Nanobody swaps against a Streptomyces nuclear transport factor 2 family protein

The nanobody covered a surface of strands and adjoining loops on its target, a nuclear transport factor 2 family protein from Streptomyces. This surface included a strand near the end of the chain and mixed aliphatic side chains with positively charged arginines. All structures and binding effects described here were computed, and none was tested experimentally.

Target sequence: MPTADATAPTGLREAHRACLDAEIEGDTTTLEGLLAEDFTLTHVTGYVQPKAEWLAQMRQGRFVYHSIEEKDTAFDVDDDGTARLTARTLADATVYGTRADWRLGLATVYACHDDAWVATDRRRHLVIRAAGLVGA

Starting nanobody sequence: EVQLVESGGGVVQPGGSLRLSCAASGFTISDYDMSWVRQAPGKGPEWVSSIFPYGNLTLYADSVKGRFTISRDNSKNTLYLQMNSLRPEDTALYYCAKEDEEDGEYDYSSQGTLVTVSS

A model of the two together, with the target as the first chain:
């Protein structure tokens, strides 16, 4: 498991924070500039949502992010200049009218263009582990 | 102690149905996010379905939507997965999983119940 460390590429942490802040504020104009043109969001259900649909639904109030707390953030940089950020998240969010605490893992891929990082792909998934539930 | 015991697996032909059960003890099942997870031979775990305490919200993986139904019976403290229109790709070891409030992860037992879909 890659560890979160202080050696993250220059600007990556700031770009990621900007994405989260824009999601919490519902600022789809800012978010559009932080996402690649072909960005997709893969939901826990397996649905691959296009950028334009996600942003439109956010403007429509179908995705409202009231807060996002991240734990265990880690970075992994590939040879081609992309970086993969993983985190466990706790999001207080309203999704299609249901407000809940969503406990999801996120994996976001960033690519650097002209010293600016943009998100090219994000996946949301349940964090699942085998555990000693028996006999604990 | 917290325990989850799965049952109801078996061998079934394509197009068939099975109902899986997960008997829970040591906690009240209706208070937690509960999930079904499956693991096909040689693959990692795959999330199948969840049921949440708020409003009985249910979610399904796109691969099973319309064919599988998650439910619970609070009087029996038991989670169910009704599986209809089964396909060979549904062959897997099926586990139920309980939300861990401290870690925000979902934990499952090492046992599971085997579903084999073959002619």
């Amino acid at each position: 498991m890659p560890t979160a460390d202080a050696t993250a590429p220059t600007g990556l942490r700031e770009a990621h924070r900007a994405c989260l802040d824009a999601e919490i504020e519902g600022d789809t104009t800012t978010l559009e500039g932080l996402l690649a043109e072909d960005f997709t969001l893969t939901h826990v259900t397996g649905y691959v949502q296009p950028k334009a649909e996600w942003l439109a639904q956010m403007r429509q109030g179908r995705f409202v992010y009231h807060s996002i707390e991240e734990k265990d953030t880690a970075f992994d940089v590939d040879d081609d200049g992309t970086a993969r950020l993983t985190a466990r998240t706790l999001a207080d969010a309203t999704v299609y009218g249901t407000r809940a605490d969503w406990r999801l893992g996120l994996a976001t891929v960033y690519a650097c263009h002209d010293d600016a990082w943009v998100a090219t792909d994000r996946r949301r998934h349940l964090v699942i582990r085998a555990a000693g539930l028996v006999g604990a | 102690e917290v325990q989850l015991v799965e049952s109801g697996g078996g061998v079934v032909q394509p197009g068939g149905s099975l109902r899986l059960s997960c008997a829970a003890s040591g906690f009240t099942i209706s208070d937690y996010d509960m999930s079904w997870v499956r693991q096909a031979p040689g693959k990692g775990p795959e999330w199948v379905s969840s049921i949440f305490p708020y409003g009985n919200l249910t979610l399904y993986a796109d691969s099973v939507k319309g064919r599988f139904t998650i439910s619970r019976d609070n009087s029996k403290n038991t989670l169910y997965l009704q599986m209809n229109s089964l396909r060979p790709e549904d062959t897997a070891l099926y586990y139920c999983a309980k939300e861990d409030e401290e870690d925000g992860e979902y934990d499952y037992s090492s046992q599971g119940t085997l579903v084999t879909v073959s002619s």

Residues were numbered sequentially along each chain, without an antibody numbering scheme. In the starting model, binder Tyr106 and Tyr108 formed backbone hydrogen bonds with target Val127, Arg129 and Ala131. Binder Asp100, Asp103, Glu105 and Asp107 made salt bridges to target Arg129, while binder Trp47 lay against target Val44, Thr45 and Leu126. Each step applied swaps to the parent sequence, meaning the best design so far, and was compared with it.

In step 1, the sequence containing E99Q/Y106K was predicted to bind the target more loosely. Binder Glu99 had formed a salt bridge with target Arg103, and binder Tyr106 had rested on target Leu126 while pairing with the neighboring backbone. The variant could not be placed reliably. Losing an acid and adding a lysine near arginines may both have hurt, but their effects were not separated. The parent sequence was kept.

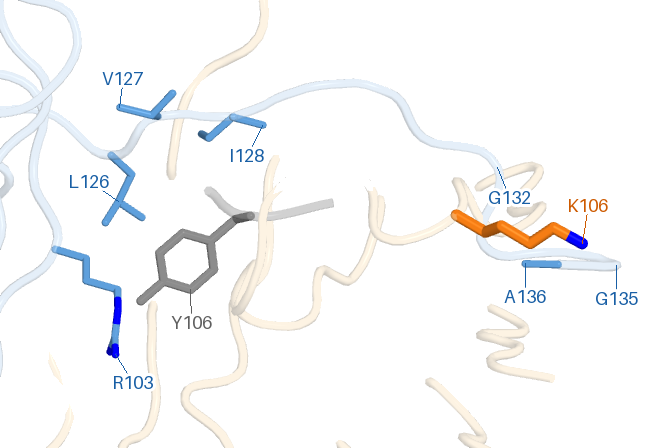
Y106K, with the variant laid onto the earlier pose near target Arg103, Leu126, Val127 and Ile128, showing the old side chain in gray, the new in orange and target residues in blue. Throughout, dashed lines are the polar contacts of just the one model drawn; the text counts only contacts that most of the models share.

For step 2, Y54R/D107K, the predicted binding outlook was neutral. Binder Tyr54 had packed against target Ala100, whereas the arginine only grazed target Arg99. Binder Lys107 gave up the aspartate's packing and its salt bridge to target Arg129, and binder Asp100 and Asp103 lost their bridges to that arginine too. A new bridge from binder Asp33 to target Arg103 may have compensated. Neither swap was carried forward.

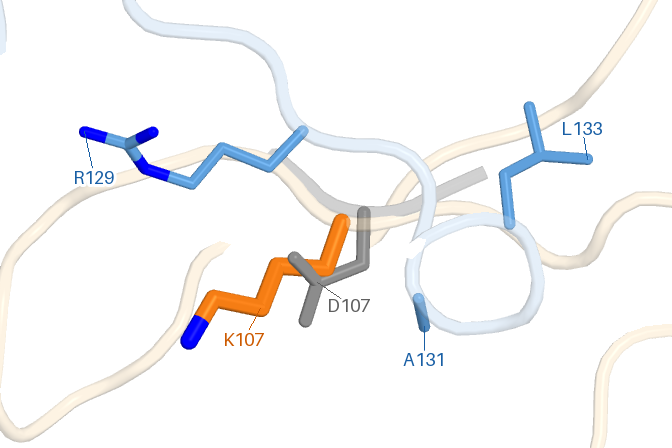
D107K beside target Arg129, Ala131 and Leu133.

The change in step 3 was Y108R, and the computed verdict was destabilizing for binding. Binder Tyr108 had lain across target Ile128, Arg129 and Ala130, with backbone hydrogen bonds to Arg129 and Ala131. No dependable binding arrangement emerged with arginine, whose charge plausibly suited this partly nonpolar, already positive patch less well than an aromatic ring. Tyr108 stayed.

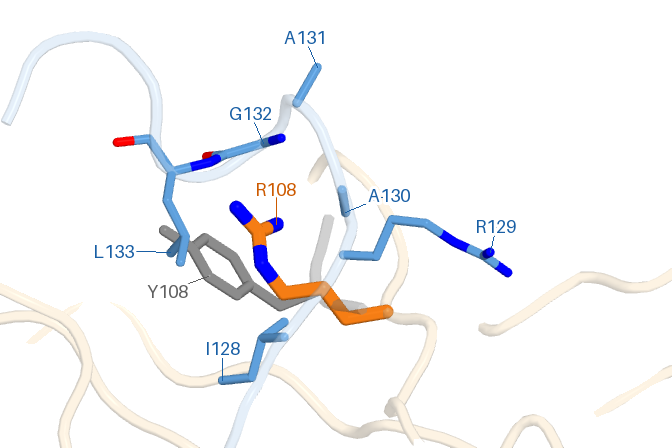
Y108R along the target segment from Ile128 to Leu133.

In step 4, the L59Y form of the binder was modeled to grip the target less tightly. Binder Leu59 had only brushed target Val44 and Trp102, and with tyrosine the binder's placement became uncertain. The larger ring may not have fitted, although such faint contacts offered little explanation. The swap was dropped.

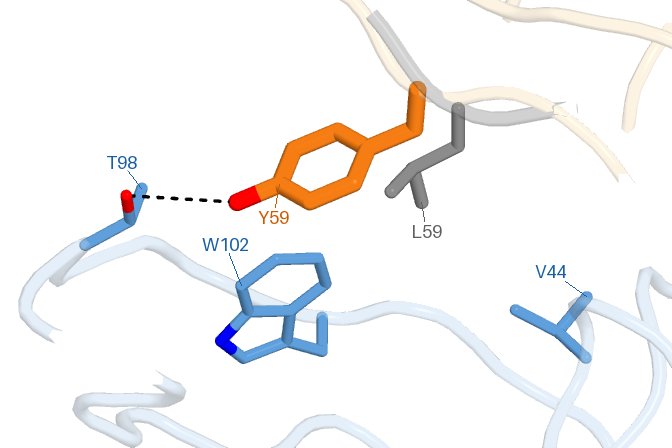
L59Y near target Val44, Thr98 and Trp102.

In step 5, the D103V/G104W variant showed improved predicted binding to the target. Binder Gly104 had scarcely reached target Arg103, but tryptophan spread over target Glu69, Glu70, Lys71, Arg88, Thr89, Leu90 and Arg103. Binder position 103 exchanged its salt bridge to target Arg129 for a backbone hydrogen bond to target Arg88. Elsewhere, binder Asp33 gained a salt bridge to target Arg103, binder Leu59 met target Thr45, and binder Glu102 made a backbone hydrogen bond to target Lys71.

The broad indole ring probably helped by covering the leucine and the hydrocarbon stems of the charged residues, though neither swap was tried alone. Both entered the parent sequence.

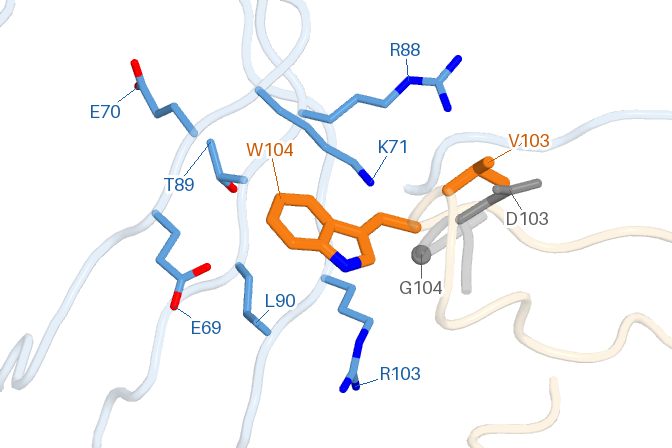
D103V/G104W with target Glu69, Lys71, Arg88, Leu90 and Arg103.

In step 6, Y54K/Y106V was predicted to be favorable for binding. Binder Tyr54 had touched target Ala100 and hydrogen bonded to target Asp101, while the lysine found no lasting partner. Binder Val106 preserved the backbone pairing and the contact with target Leu126, and also reached target Ile128. Valine's branched shape favors extended strands, which may have suited this position, but the gain belonged to the pair. Both swaps were carried forward.

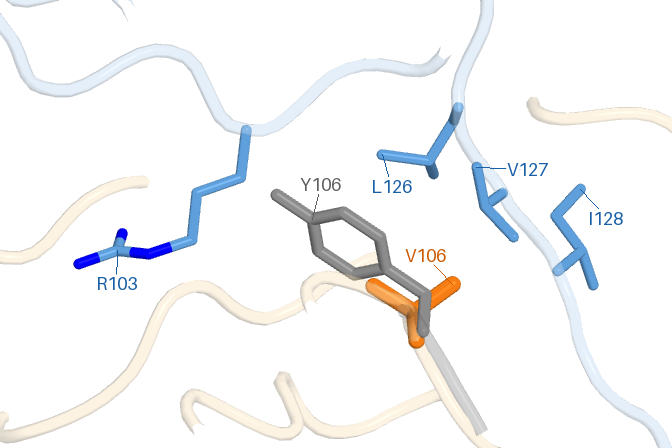
Y106V beside target Arg103, Leu126, Val127 and Ile128.

In step 7, the sequence containing V106F bound the target more loosely in the prediction. Binder Val106 had packed against target Leu126 and Ile128 and paired with the backbone of Val127 and Arg129. Phenylalanine kept only a glancing contact with Ile128, and binder Asp100 lost its bridge to target Arg129. The ring seemed harder to accommodate than valine, although tyrosine had earlier supported the pairing. Val106 was retained.

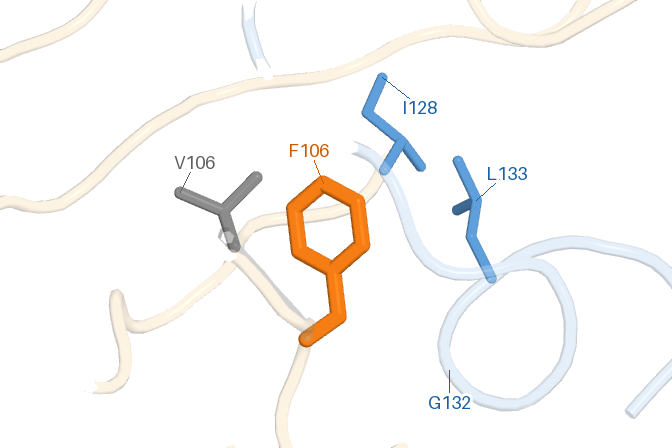
V106F, with the old binder laid onto the new pose, near target Ile128, Gly132 and Leu133.

For step 8, K54R, the computed binding outlook was strongly negative. Neither lysine nor arginine at binder position 54 held a consistent contact with the target. Nearby, binder Phe52 lost its packing against target Trp102, which suggested an indirect effect on the loop but did not account for so large a drop. The parent sequence kept Lys54.

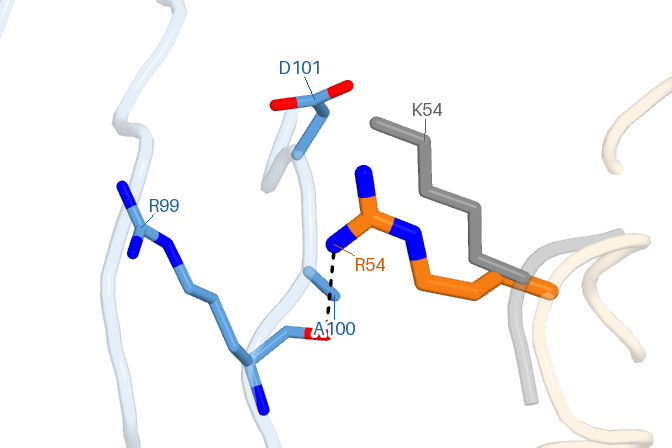
K54R near target Arg99, Ala100 and Asp101.

The change in step 9 was S35K/Y108F, and the predicted verdict was strongly destabilizing for binding. Binder Ser35 had been in marginal contact with target Leu126, while binder Tyr108 had covered target Ile128 and Ala130 and paired with that strand. The variant yielded no trustworthy complex. A long, charged lysine near the leucine could have been responsible, as could removal of the tyrosine hydroxyl. Both swaps were discarded.

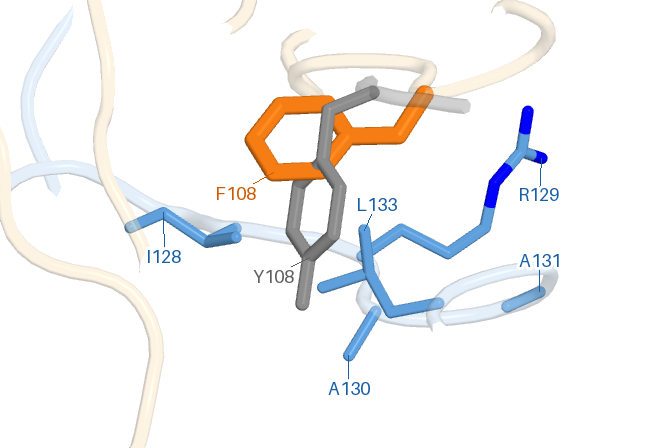
Y108F beside target Ile128, Arg129, Ala130, Ala131 and Leu133.

In step 10, the D107V form of the binder was predicted to grip the target more tightly. Binder Asp107 had both packed against target Arg129 and formed a salt bridge with it. Valine kept the packing and extended it to target Ala131, although binder Val106 slipped off target Leu126. With other binder acids already serving Arg129, nonpolar contact was perhaps worth more here than another charge. D107V joined the parent sequence.

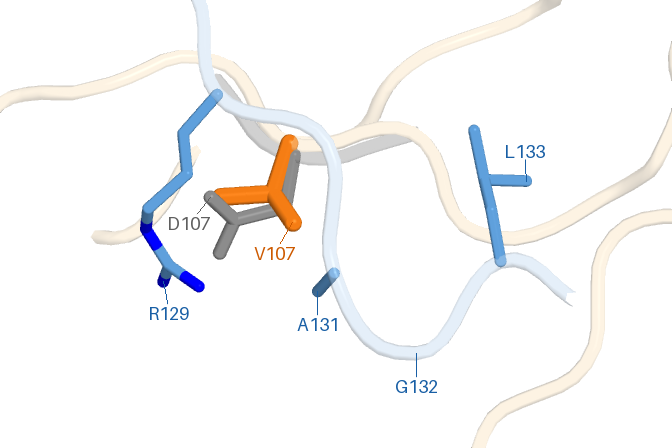
D107V with target Arg129, Ala131, Gly132 and Leu133.

In step 11, the W104Y/V106F variant showed reduced computed binding. Binder Tyr104 retained most of the tryptophan's contacts, with a hydrogen bond to target Glu69 in place of packing. Binder Phe106 kept the backbone pairing this time but rested on target Leu126 instead of Ile128. Binder Lys54 gained a salt bridge to target Asp101, while binder Pro45, Phe52 and Val107 lost packing against target Ile128, Trp102 and Arg129, respectively. The new polar contacts apparently did not repay the lost packing, and neither swap was kept.

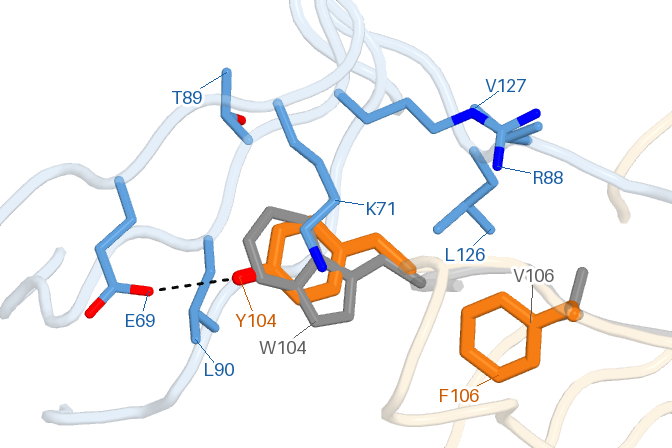
W104Y/V106F among target Glu69, Lys71, Arg88, Leu90, Leu126 and Val127.

In step 12, K54R, now on the parent sequence carrying Val107, was predicted to be neutral for binding. Binder Lys54 had no persistent partner, whereas arginine leaned on target Arg99, bringing two positive charges together. Packing and repulsion may have canceled. The contrast with step 8 suggested that a swap's effect could depend on the surrounding sequence. Lys54 remained.

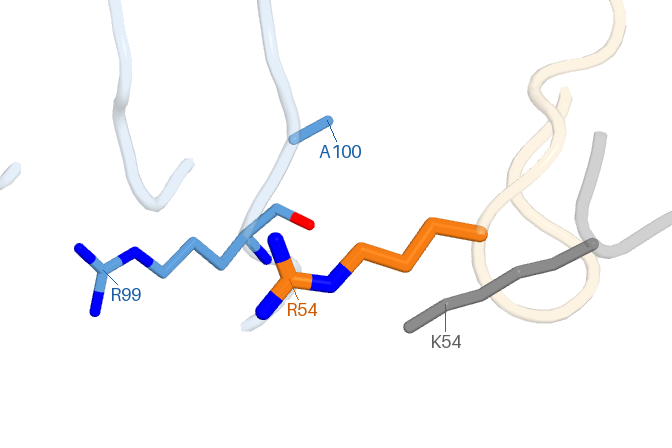
K54R beside target Arg99 and Ala100.

In step 13, the sequence containing V107Q was expected to bind with about unchanged tightness. Binder Val107 had sat against target Arg129 and Ala131, which glutamine only skimmed. Binder Asp100 lost its bridge to Arg129 and binder Glu105 its packing against target Arg88, while binder Val106 regained target Leu126. The contacts did not explain why these losses cost so little. The parent sequence was unchanged.

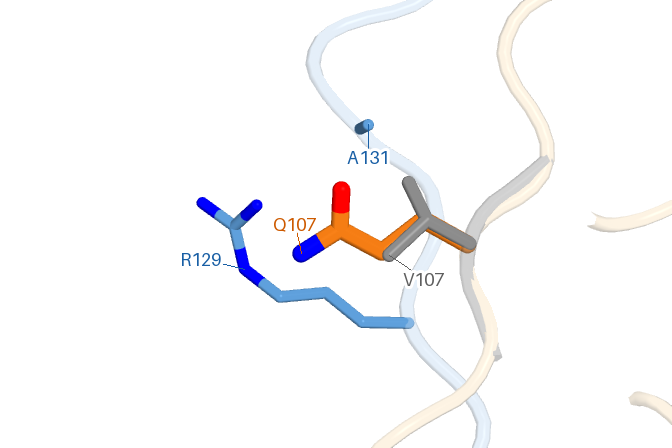
V107Q next to target Arg129 and Ala131.

For step 14, W104F/V107T, the modeled binding outlook was negative. Binder Phe104 covered much of the tryptophan's patch but no longer reached target Arg103, and binder Thr107 held target Arg129 without Ala131. Binder Val106 recovered target Leu126, while binder Asp100 lost its bridge to Arg129. As in step 11, a smaller ring at position 104 accompanied a poorer result, but a second swap again obscured the cause. Both were set aside.

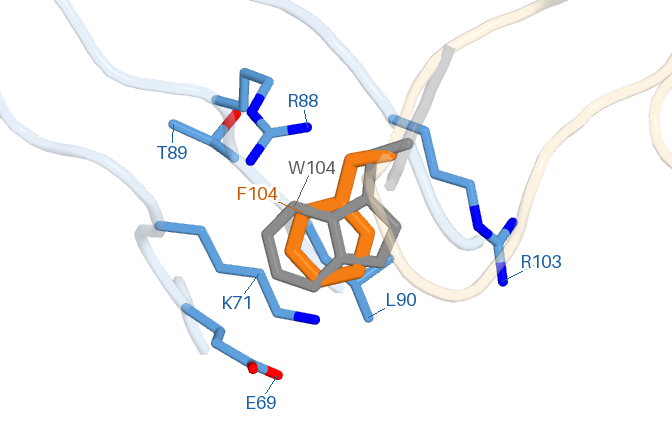
W104F with target Glu69, Lys71, Arg88, Thr89, Leu90 and Arg103.

The change in step 15 was P53A, and the computed verdict was stabilizing for binding. Neither proline nor alanine at binder position 53 made sustained contact with the target, and the only gain was renewed packing of binder Val106 against target Leu126. Removing proline's backbone constraint may have let the binder settle differently, though the contacts did not establish this. P53A was adopted into the parent sequence.

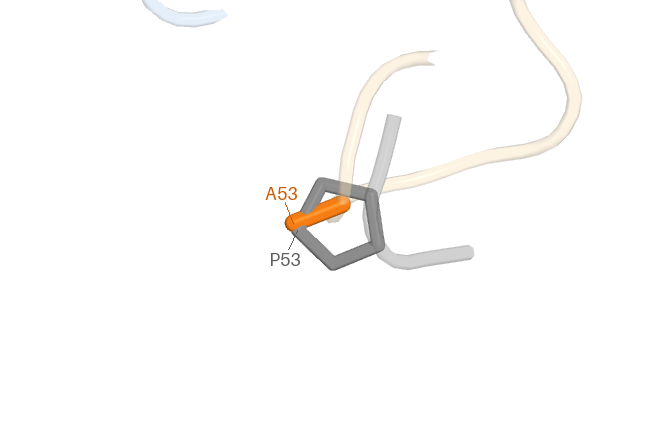
P53A, with no target residue close enough to be drawn.

In step 16, the D100L form of the binder was predicted to grip the target far less tightly. Binder Asp100 had formed a salt bridge with target Arg129, which leucine hardly touched and could not complement in charge. That bridge had also disappeared in steps 2 and 13 without a net penalty, so its loss alone seemed insufficient. Leucine may also have disturbed the loop. Asp100 was kept.

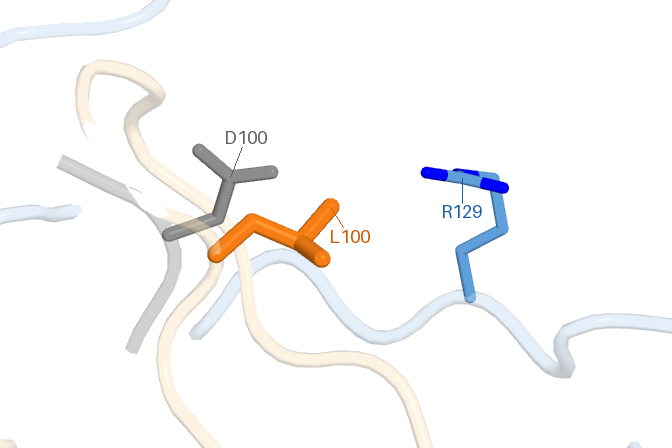
D100L beside target Arg129.

In step 17, the S50D variant showed greatly reduced predicted binding. Binder Ser50 had lain just within reach of target Leu126, and with aspartate the binder had no well-defined placement. Burying a carboxylate near a nonpolar side chain, with no partner to replace its surrounding water, was a plausible cause. The swap was rejected.

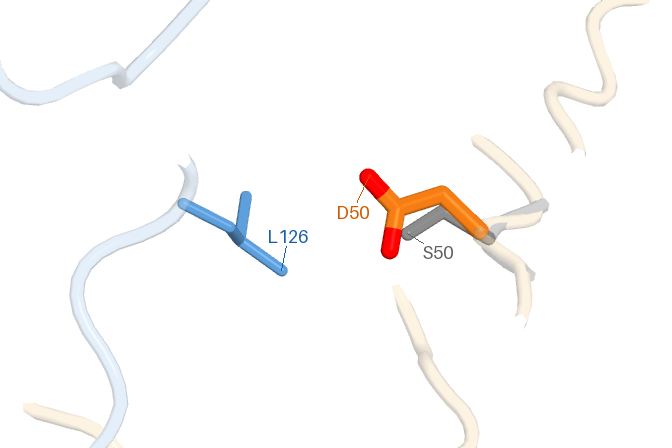
S50D, with the variant laid onto the earlier pose, near target Leu126.

The best design overall was the parent sequence from step 15, carrying P53A/Y54K/D103V/G104W/Y106V/D107V. It was predicted to bind far better than the starting nanobody, and its interface was modeled with confidence. In that model, binder Lys54 also formed a salt bridge with target Asp101, a contact seen only intermittently before.

Final nanobody sequence: EVQLVESGGGVVQPGGSLRLSCAASGFTISDYDMSWVRQAPGKGPEWVSSIFAKGNLTLYADSVKGRFTISRDNSKNTLYLQMNSLRPEDTALYYCAKEDEEVWEVVYSSQGTLVTVSS

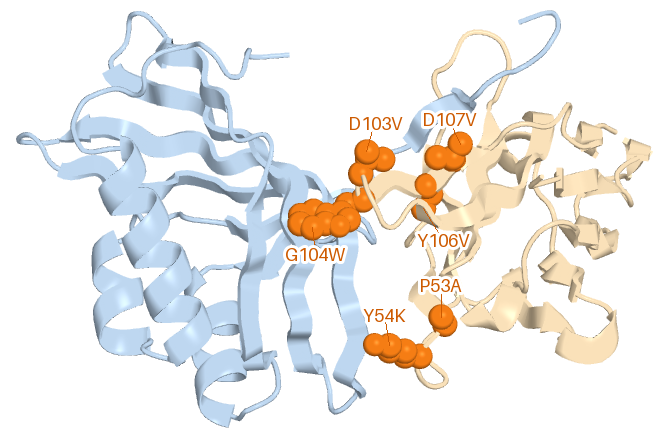
The whole final complex, with the target in pale blue, the binder in pale orange and side chains that differ from the start as orange spheres.

Taken together, the predictions favored a binder that paired its backbone at positions 106 and 108 with target Val127, Arg129 and Ala131. Along that stretch they favored compact valine at 106, an uncharged side chain at 107, where glutamine did about as well as valine, and tyrosine at 108. The best designs also laid binder Trp104 across the patch around target Lys71, Arg88 and Leu90, with Val103 beside it. Binder acids answered the target's arginines, with Asp33 and Glu99 facing Arg103, Asp100 facing Arg129, and Glu105 bridging Arg88 and Arg129. Binder Val37, Trp47, Phe52, Leu57 and Leu59 supplied further nonpolar packing, and alanine was preferred to proline at 53.

The predictions argued against replacing binder Asp100 with leucine, and against aspartate at 50, tyrosine at 59, phenylalanine at 106 or arginine at 108. Arginine at 54 was neutral at best. Smaller rings at 104, lysine at 35 or 106, glutamine at 99, threonine at 107 and phenylalanine at 108 appeared only in unfavorable pairs, so the case for avoiding each of them was less certain.